The target is methylated-DNA--protein-cysteine methyltransferase from Microbacteriaceae.

Target sequence: MRTLALVPPPPPGSGADVAPEGSGFVRLDSPVGRIEIHSRGFAVERVAVESEGRLPHDGLDERPDALLVAARTQVRDYFLGVRRWFDLPLRLTGSSFQRSVWSALATVEWGRTTTYGRLGETIGSPQAGRAVGGAVRANPLPILVPCHRVLGRTGGLTGYTVGAGVETKRWLLQHEGIVHREGPVAVP

Starting minibinder: MERGEIIIWQIRSEDGHVLSVRVGEKSFRFEYSKESELSPEEVIEIFREFLPGVEAEYEVEPERFSARVFGDIDISDEDFERLLERLAERVRRR

Structure prediction before any mutation:
């Protein structure tokens, strides 16, 4: 079972006896399932949404720090409807192309959408829509980097690998008041 | 060799102005609207409080300031958190 195809999982047991300094994680409940938030150093590096009843560190005790407590609070407030943006440093690890896509995606505001084509144009690769789609699906920080705000050219829902897939995407869009498929497409 | 990491941070004022910070291995980049009250000199000065030996460049674009701080980027996690707090405080004060 794989929820993240882009970044290979850490080898089992290769560093199990010593956790990396400055790493940690917390969990929270949400309307889209349980959520795990991970940090390394001074930045959040991963968000996982429960998939098939599982989170990456099920069975382990949380390792919170001040950053993770803040991140959990902000994500909880987002689901409560009282927060529309995240004020958190985010660590993005991937290819230069992936990092460009995720950086552009991070600027798509609450209640707005974009398309794969527009993201490609933003990063200077206007005909790279398929590769952009791959990068969007490989987003290590769903919710915080808003991959759910990317729609197909006609406003339709397309591939989403977070939580319960398309249903999780639909929930997040409805939560933000975004009309999809027959609704307006986000600003160009 | 084609993989790497960055840190991004979107700092938003109550007026809706956004300072985008991107931290790479050898540089900090930031962009923000000309309509904000934040000057590029002020942002660079905040960076130099924590990284006194760094170099800085900035451009004035039609609708925004864009700047890069680079050189000997050697900062502790604690000082980096304080740097981010200083930037956030300045941005959030309007």
């Amino acid at each position: 079972m794989r929820t993240l195809a882009l970044v290979p999982p850490p080898p089992p047991g290769s560093g199990a006896d010593v956790a990396p300094e400055g790493s940690g994680f917390v969990r929270l409940d949400s309307p889209v399932g349980r959520i795990e938030i991970h940090s390394r150093g001074f930045a959040v590096e991963r968000v996982a949404v429960e998939s098939e009843g599982r989170l990456p560190h099920d069975g382990l005790d949380e390792r919170p720090d001040a950053l993770l407590v803040a991140a959990r609070t902000q994500v909880r407030d987002y689901f409560l409807g009282v927060r529309r943006w995240f004020d958190l440093p985010l660590r993005l690890t991937g290819s230069s192309f992936q990092r460009s896509v995720w950086s552009a995606l991070a600027t798509v505001e609450w209640g707005r959408t974009t398309t794969y084509g527009r993201l490609g144009e933003t990063i200077g690769s206007p005909q790279a829509g398929r590769a952009v789609g791959g990068a969007v699906r490989a987003n290590p920080l769903p919710i915080l980097v808003p991959c759910h705000r990317v729609l197909g050219r006609t406003g339709g829902l397309t591939g989403y690998t977070v939580g319960a897939g398309v249903e999780t995407k639909r929930w997040l869009l409805q939560h933000e008041g975004i009309v999809h498929r027959e609704g307006p497409v986000a600003v160009p | 060799m084609e993989r790497g990491e960055i840190i991004i941070w979107q700092i938003r004022s109550e007026d809706g102005h956004v300072l985008s910070v991107r931290v790479g291995e050898k540089s900090f980049r930031f962009e923000y609207s000309k309509e904000s009250e934040l000057s590029p000199e002020e942002v660079i000065e905040i960076f130099r409080e924590f990284l006194p030996g760094v170099e800085a460049e900035y451009e004035v674009e039609p609708e925004r300031f864009s700047a890069r701080v680079f050189g000997d980027i050697d900062i502790s996690d604690e000082d980096f958190e304080r740097l981010l707090e200083r930037l956030a405080e300045r941005v959030r004060r309007r």

Every structure and binding outcome here is a computed prediction, and none is an experimental measurement.

## D77→E

What does a slightly longer acid, D77→E, do in the binder's second helix? Predicted binding stays about the same. Aspartate and glutamate both rest against the target's F42, so the extra reach seems to offer little. The starting design remains the running best.

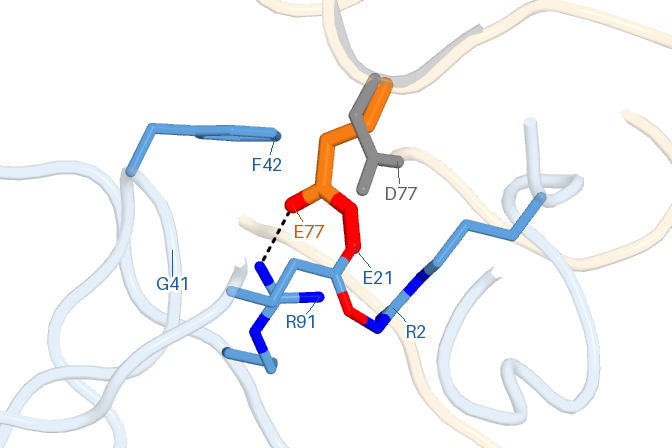
D77→E, with the old binder laid onto the new pose, shows the old side chain in gray, the new in orange, and target residues including F42 and R91 in blue. Dashes in these pictures mark polar contacts in a single prediction; the description keeps to bonds found in a majority of the models.

## E2→D

And if an acid is shortened, with E2→D in the binder's opening loop? The calculation again has no real preference. E2 only grazes the target, whereas D2 lies against target S95 and forms a backbone hydrogen bond with S96. Binder E5 also gains a hydrogen bond to target T93. Added contacts need not improve a prediction, and the mutation is not kept.

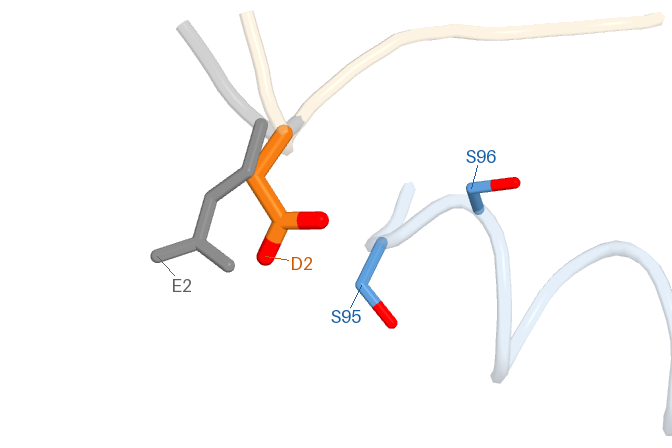
Binder E2→D is shown with target S95 and S96.

## R92→Y

How does an aromatic ring compare with a positive charge when the binder's second helix takes R92→Y? This candidate is predicted to bind far more weakly and is dropped. The arginine forms a salt bridge with target D87, which neutral tyrosine cannot reproduce. That loss is a plausible cause, though the candidate has no reliable placement on the target to inspect.

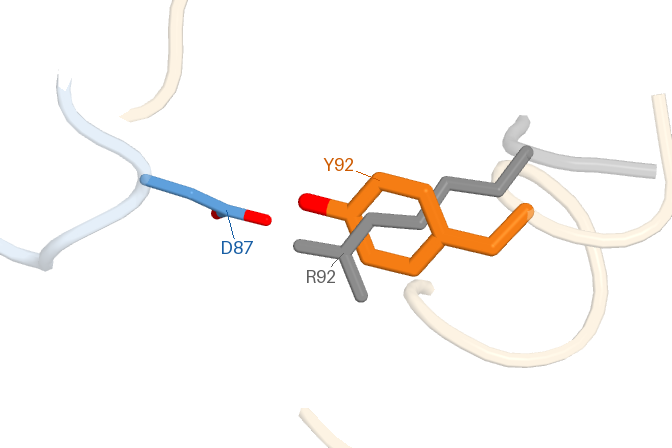
Binder R92→Y is laid onto the earlier pose beside target D87.

## G4→K

What follows when G4→K adds a long, charged side chain to the binder's first strand? Predicted affinity hardly moves, so glycine stays. Although the pose shifts, lysine preserves the hydrogen bonds to target G94 and R99. These use the binder's backbone, which probably explains why the side chain matters so little.

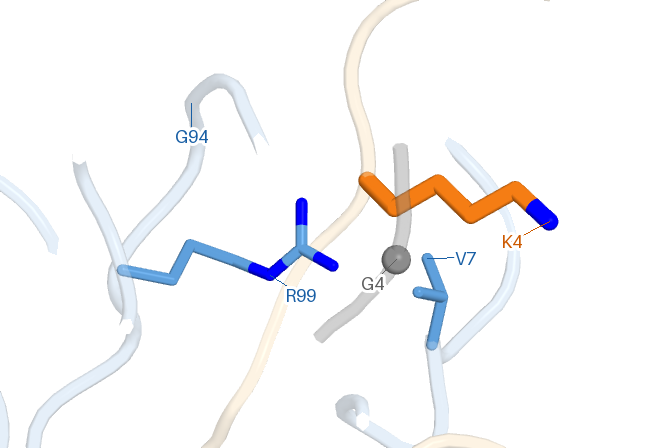
Binder G4→K appears with target V7, G94 and R99.

## I8→Q and L84→E

Suppose two hydrophobic binder residues turn polar, through I8→Q in the first strand and L84→E in the second helix? The pair is strongly disfavored by the calculation and is discarded.

In the running best, binder I8 pairs its backbone with target L90 and nestles against L90 and L92, while binder L84 only brushes target P89. The candidate yields no dependable bound structure. A polar amide probably suits those leucines poorly, but the glutamate could also unsettle the binder's helix, and the effects cannot be separated.

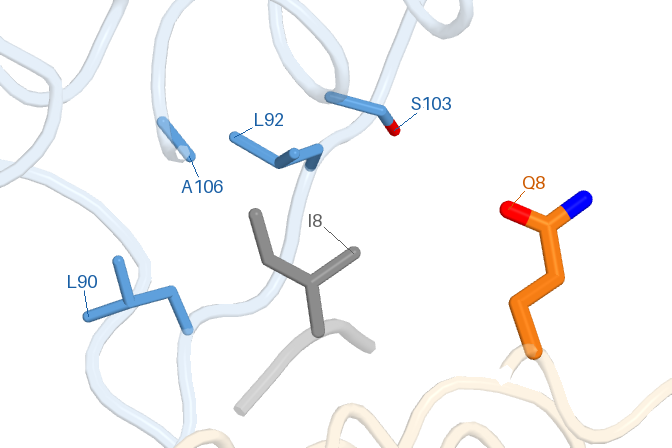
Binder I8→Q is overlaid on the earlier pose among target L90, L92, S103 and A106.

## E5→S and Q10→L

What about E5→S with Q10→L, both in the binder's first strand? Predicted binding is much weaker, and neither is kept.

Binder E5 forms salt bridges with target R40 and R91, whereas binder Q10 makes only glancing contact. Serine lacks both the charge and the length to serve those arginines. This suggests a cause, but the candidate's position on the target is uncertain, and the leucine may contribute.

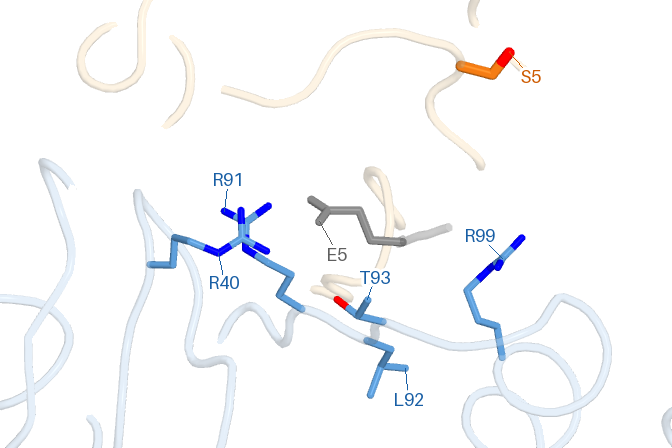
Binder E5→S is set on the earlier pose near target R40, R91 and T93.

## I6→E and W9→P

How does the same strand respond to I6→E and W9→P? This candidate comes out far behind in the prediction, leaving the running best unchanged.

Binder I6 pairs its backbone with target L92 and touches L92 and R99. Binder W9 hydrogen-bonds to target D87 and lies along D87, L88 and P89. With no trustworthy model of the new complex, we can only infer the reasons: glutamate brings charge to a hydrophobic contact, while proline removes the large ring and tends to distort strands.

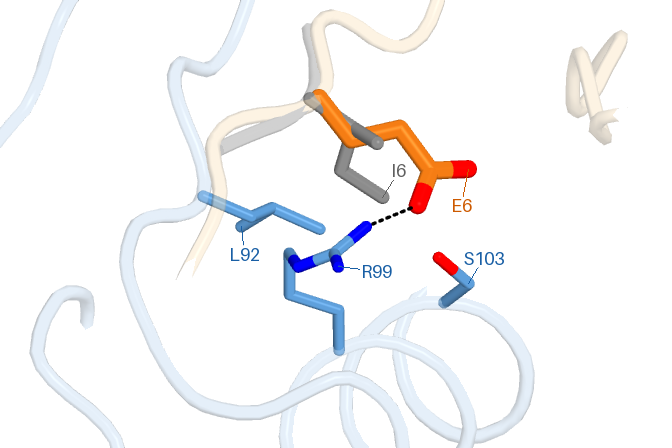
Binder I6→E is drawn with target L92, R99 and S103.

## R22→F

What happens when R22→F exchanges a charge for a ring in the binder's second strand? The candidate is predicted to bind more tightly and becomes the running best.

R22 sits close to another positive charge, target R99, whereas F22 settles against S103 in the target's helix. Binder I8 now reaches target S103 and A106, and binder Q10 hydrogen-bonds to the A106 backbone. In exchange, I8 loses its packing with target L90, as does binder W9 with target D87. Relief of repulsion and a closer fit to the helix probably both help.

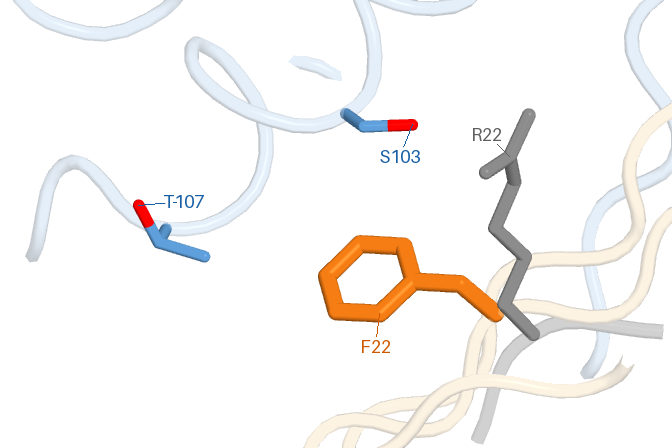
Binder R22→F is shown beside target S103 and T107.

## I7→F

What does phenylalanine do in the binder's first strand, as I7→F? The prediction is essentially level, and isoleucine stays. I7 touches target F42 and R91, while the ring meets F42, A43 and P89. It appears to trade one patch of contact for another of similar value.

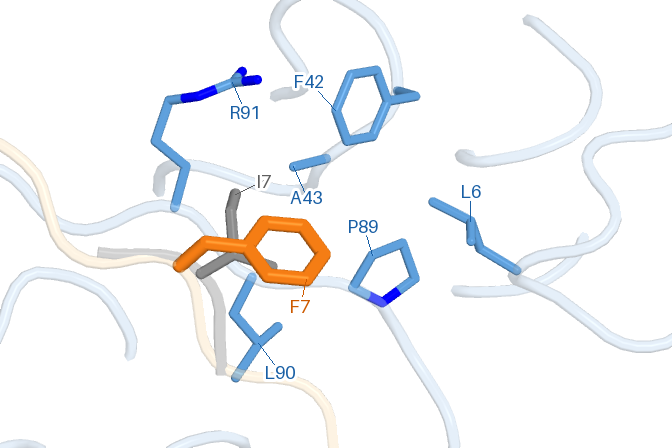
Binder I7→F appears among target F42, A43, P89 and R91.

## E5→Q and I8→L

How do two size-preserving mutations in that strand, E5→Q and I8→L, fare together? They are expected to reduce affinity and are set aside.

Binder Q5 hydrogen-bonds to target R91 but lacks glutamate's salt bridges to R40 and R91. Binder L8 retains the backbone pairing and touches target L92 and A106, yet misses S103. Elsewhere, binder E2 picks up a salt bridge with target R40, and binder R3 leaves target G94. The lost charge, the altered branching, or both could account for the result.

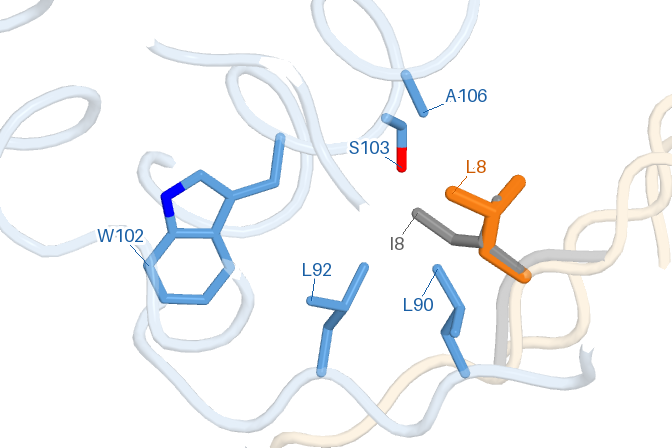
Binder I8→L is drawn with target L90, L92, W102, S103 and A106.

## D74→G

Does it matter if a binder loop loses a side chain through D74→G? Predicted binding is much as before. Neither residue has lasting contact with the target, so there seems to be little to gain or lose at the interface. D74 is retained.

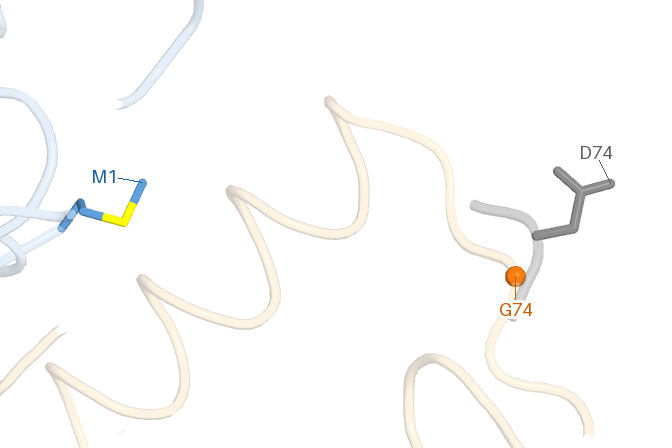
Binder D74→G is shown with target M1.

## F80→L and E81→R

What comes of changing neighbors in the binder's second helix, with F80→L and E81→R? The pair is favored by the calculation and joins F22 in the new running best.

Both positions lean on target F42 before and after. The contacts change elsewhere: binder D77 gains a salt bridge with target R91, while binder Q10 loses its hydrogen bond to target A106. A smaller hydrophobic residue and a reversed charge may let the helix sit more favorably, but neither mutation can be credited alone.

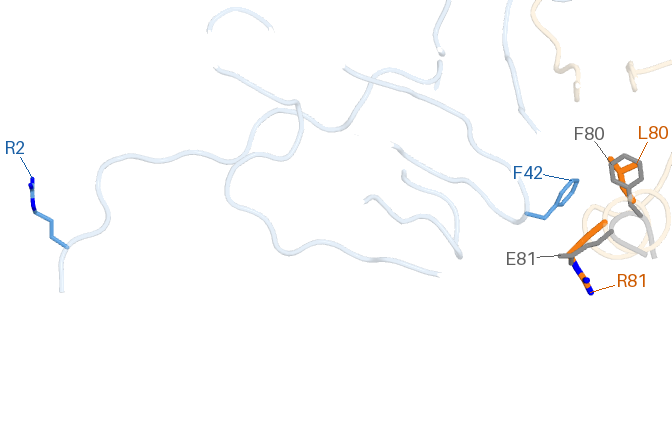
Binder F80→L and E81→R appear with target R2 and F42.

## I7→L

What if the branch point of a first-strand side chain moves, with I7→L? The candidate roughly ties with the running best in the prediction and is not adopted. Leucine keeps the contact with target F42 but gives up target R91, suggesting that touching this arginine from position 7 is dispensable.

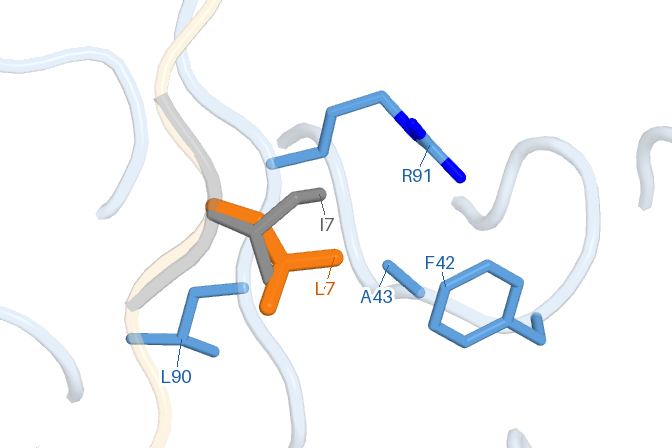
Binder I7→L is seen near target F42, A43, L90 and R91.

## G4→W

How does the binder's first strand take the largest side chain, in G4→W? Expected affinity is about unchanged, and glycine remains. As with lysine, the binder's backbone still hydrogen-bonds to target G94 and R99. Such different residues performing alike support the idea that this position works through its main chain.

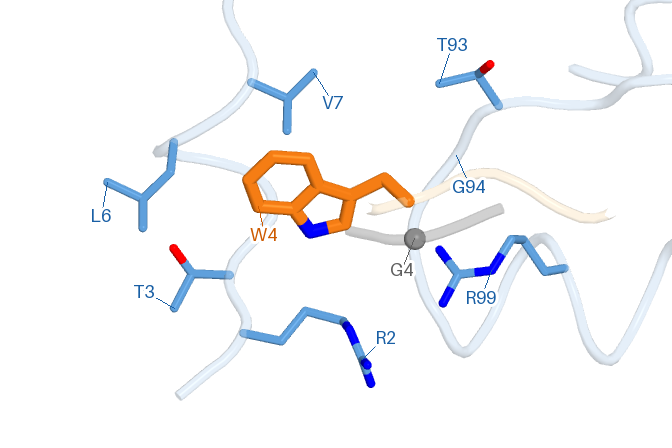
Binder G4→W is shown with target residues including T93, G94 and R99.

## E25→A

What is the effect of removing a negative charge from a binder loop with E25→A? The calculation is largely indifferent, so E25 stays. Neither glutamate nor alanine engages the target consistently, which probably explains the flat result.

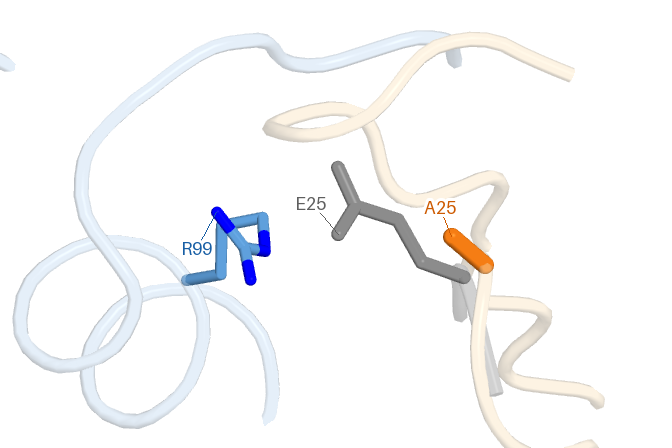
Binder E25→A is drawn with target R99.

## R12→M

And removing a positive charge from the binder's first strand, with R12→M? Predicted binding holds steady, and the running best keeps arginine. Both side chains lie against target W85, so a long, flexible chain appears sufficient, with or without charge.

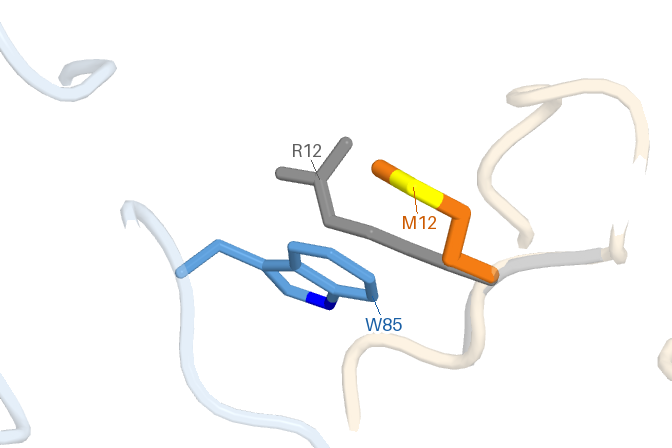
Binder R12→M appears beside target W85.

## I7→Y and R81→M

Where does the binder stand with I7→Y in its first strand and R81→M in its second helix? It comes out behind in the prediction, and neither mutation is carried forward.

Y7 keeps target F42 and R91, adds A43, and hydrogen-bonds to R91, while M81 still touches F42. However, binder D77 loses its salt bridge with target R91, and binder I8 parts from target S103. Tyrosine may compete for R91, or binder R81 may help position its helix. This candidate cannot distinguish the two.

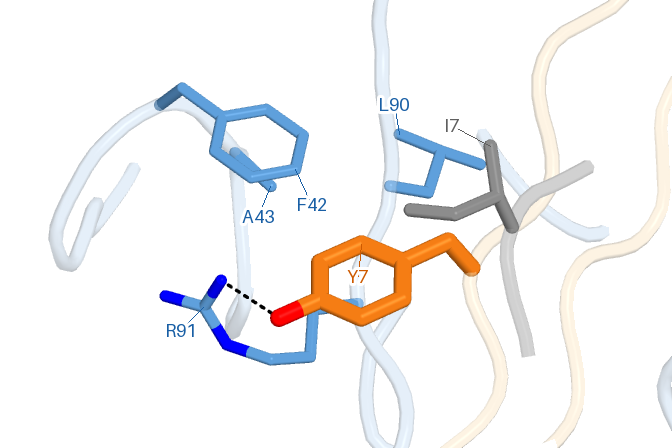
Binder I7→Y is shown among target F42, A43, L90 and R91.

## What this target wants

The best design overall carries R22→F, F80→L and E81→R, and is predicted to bind far more tightly than the start.

Its sequence: MERGEIIIWQIRSEDGHVLSVFVGEKSFRFEYSKESELSPEEVIEIFREFLPGVEAEYEVEPERFSARVFGDIDISDEDLRRLLERLAERVRRR

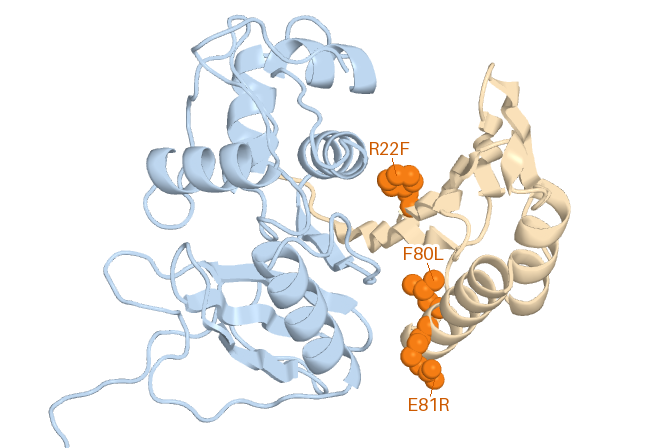
The whole final complex shows the target in pale blue and the binder in pale orange, with side chains that differ from the start as orange spheres.

The predictions favor a binder strand whose backbone at positions 4, 6 and 8 pairs with target G94, L92 and L90. Along it, they favor glutamate at 5 for target R40 and R91, isoleucines at 6 and 8 around target L92, and tryptophan at 9 beside target D87 to P89, although these preferences all rest on paired mutations.

Beyond that strand, they favor phenylalanine at binder position 22 against target S103, and arginine at 92 opposite target D87. Binder D77, L80, R81 and L84 gather around target F42, with L80 and R81 preferred as a pair and D77 bridging to target R91.

Binder positions 2, 4, 12, 25 and 74 tolerate the substitutions tried, and position 7 accepts isoleucine, leucine or phenylalanine. The calculations argue against a positive charge at binder position 22 and against giving up the salt bridges. Less directly, they also caution against polar residues at 6 and 8, or proline within the pairing strand.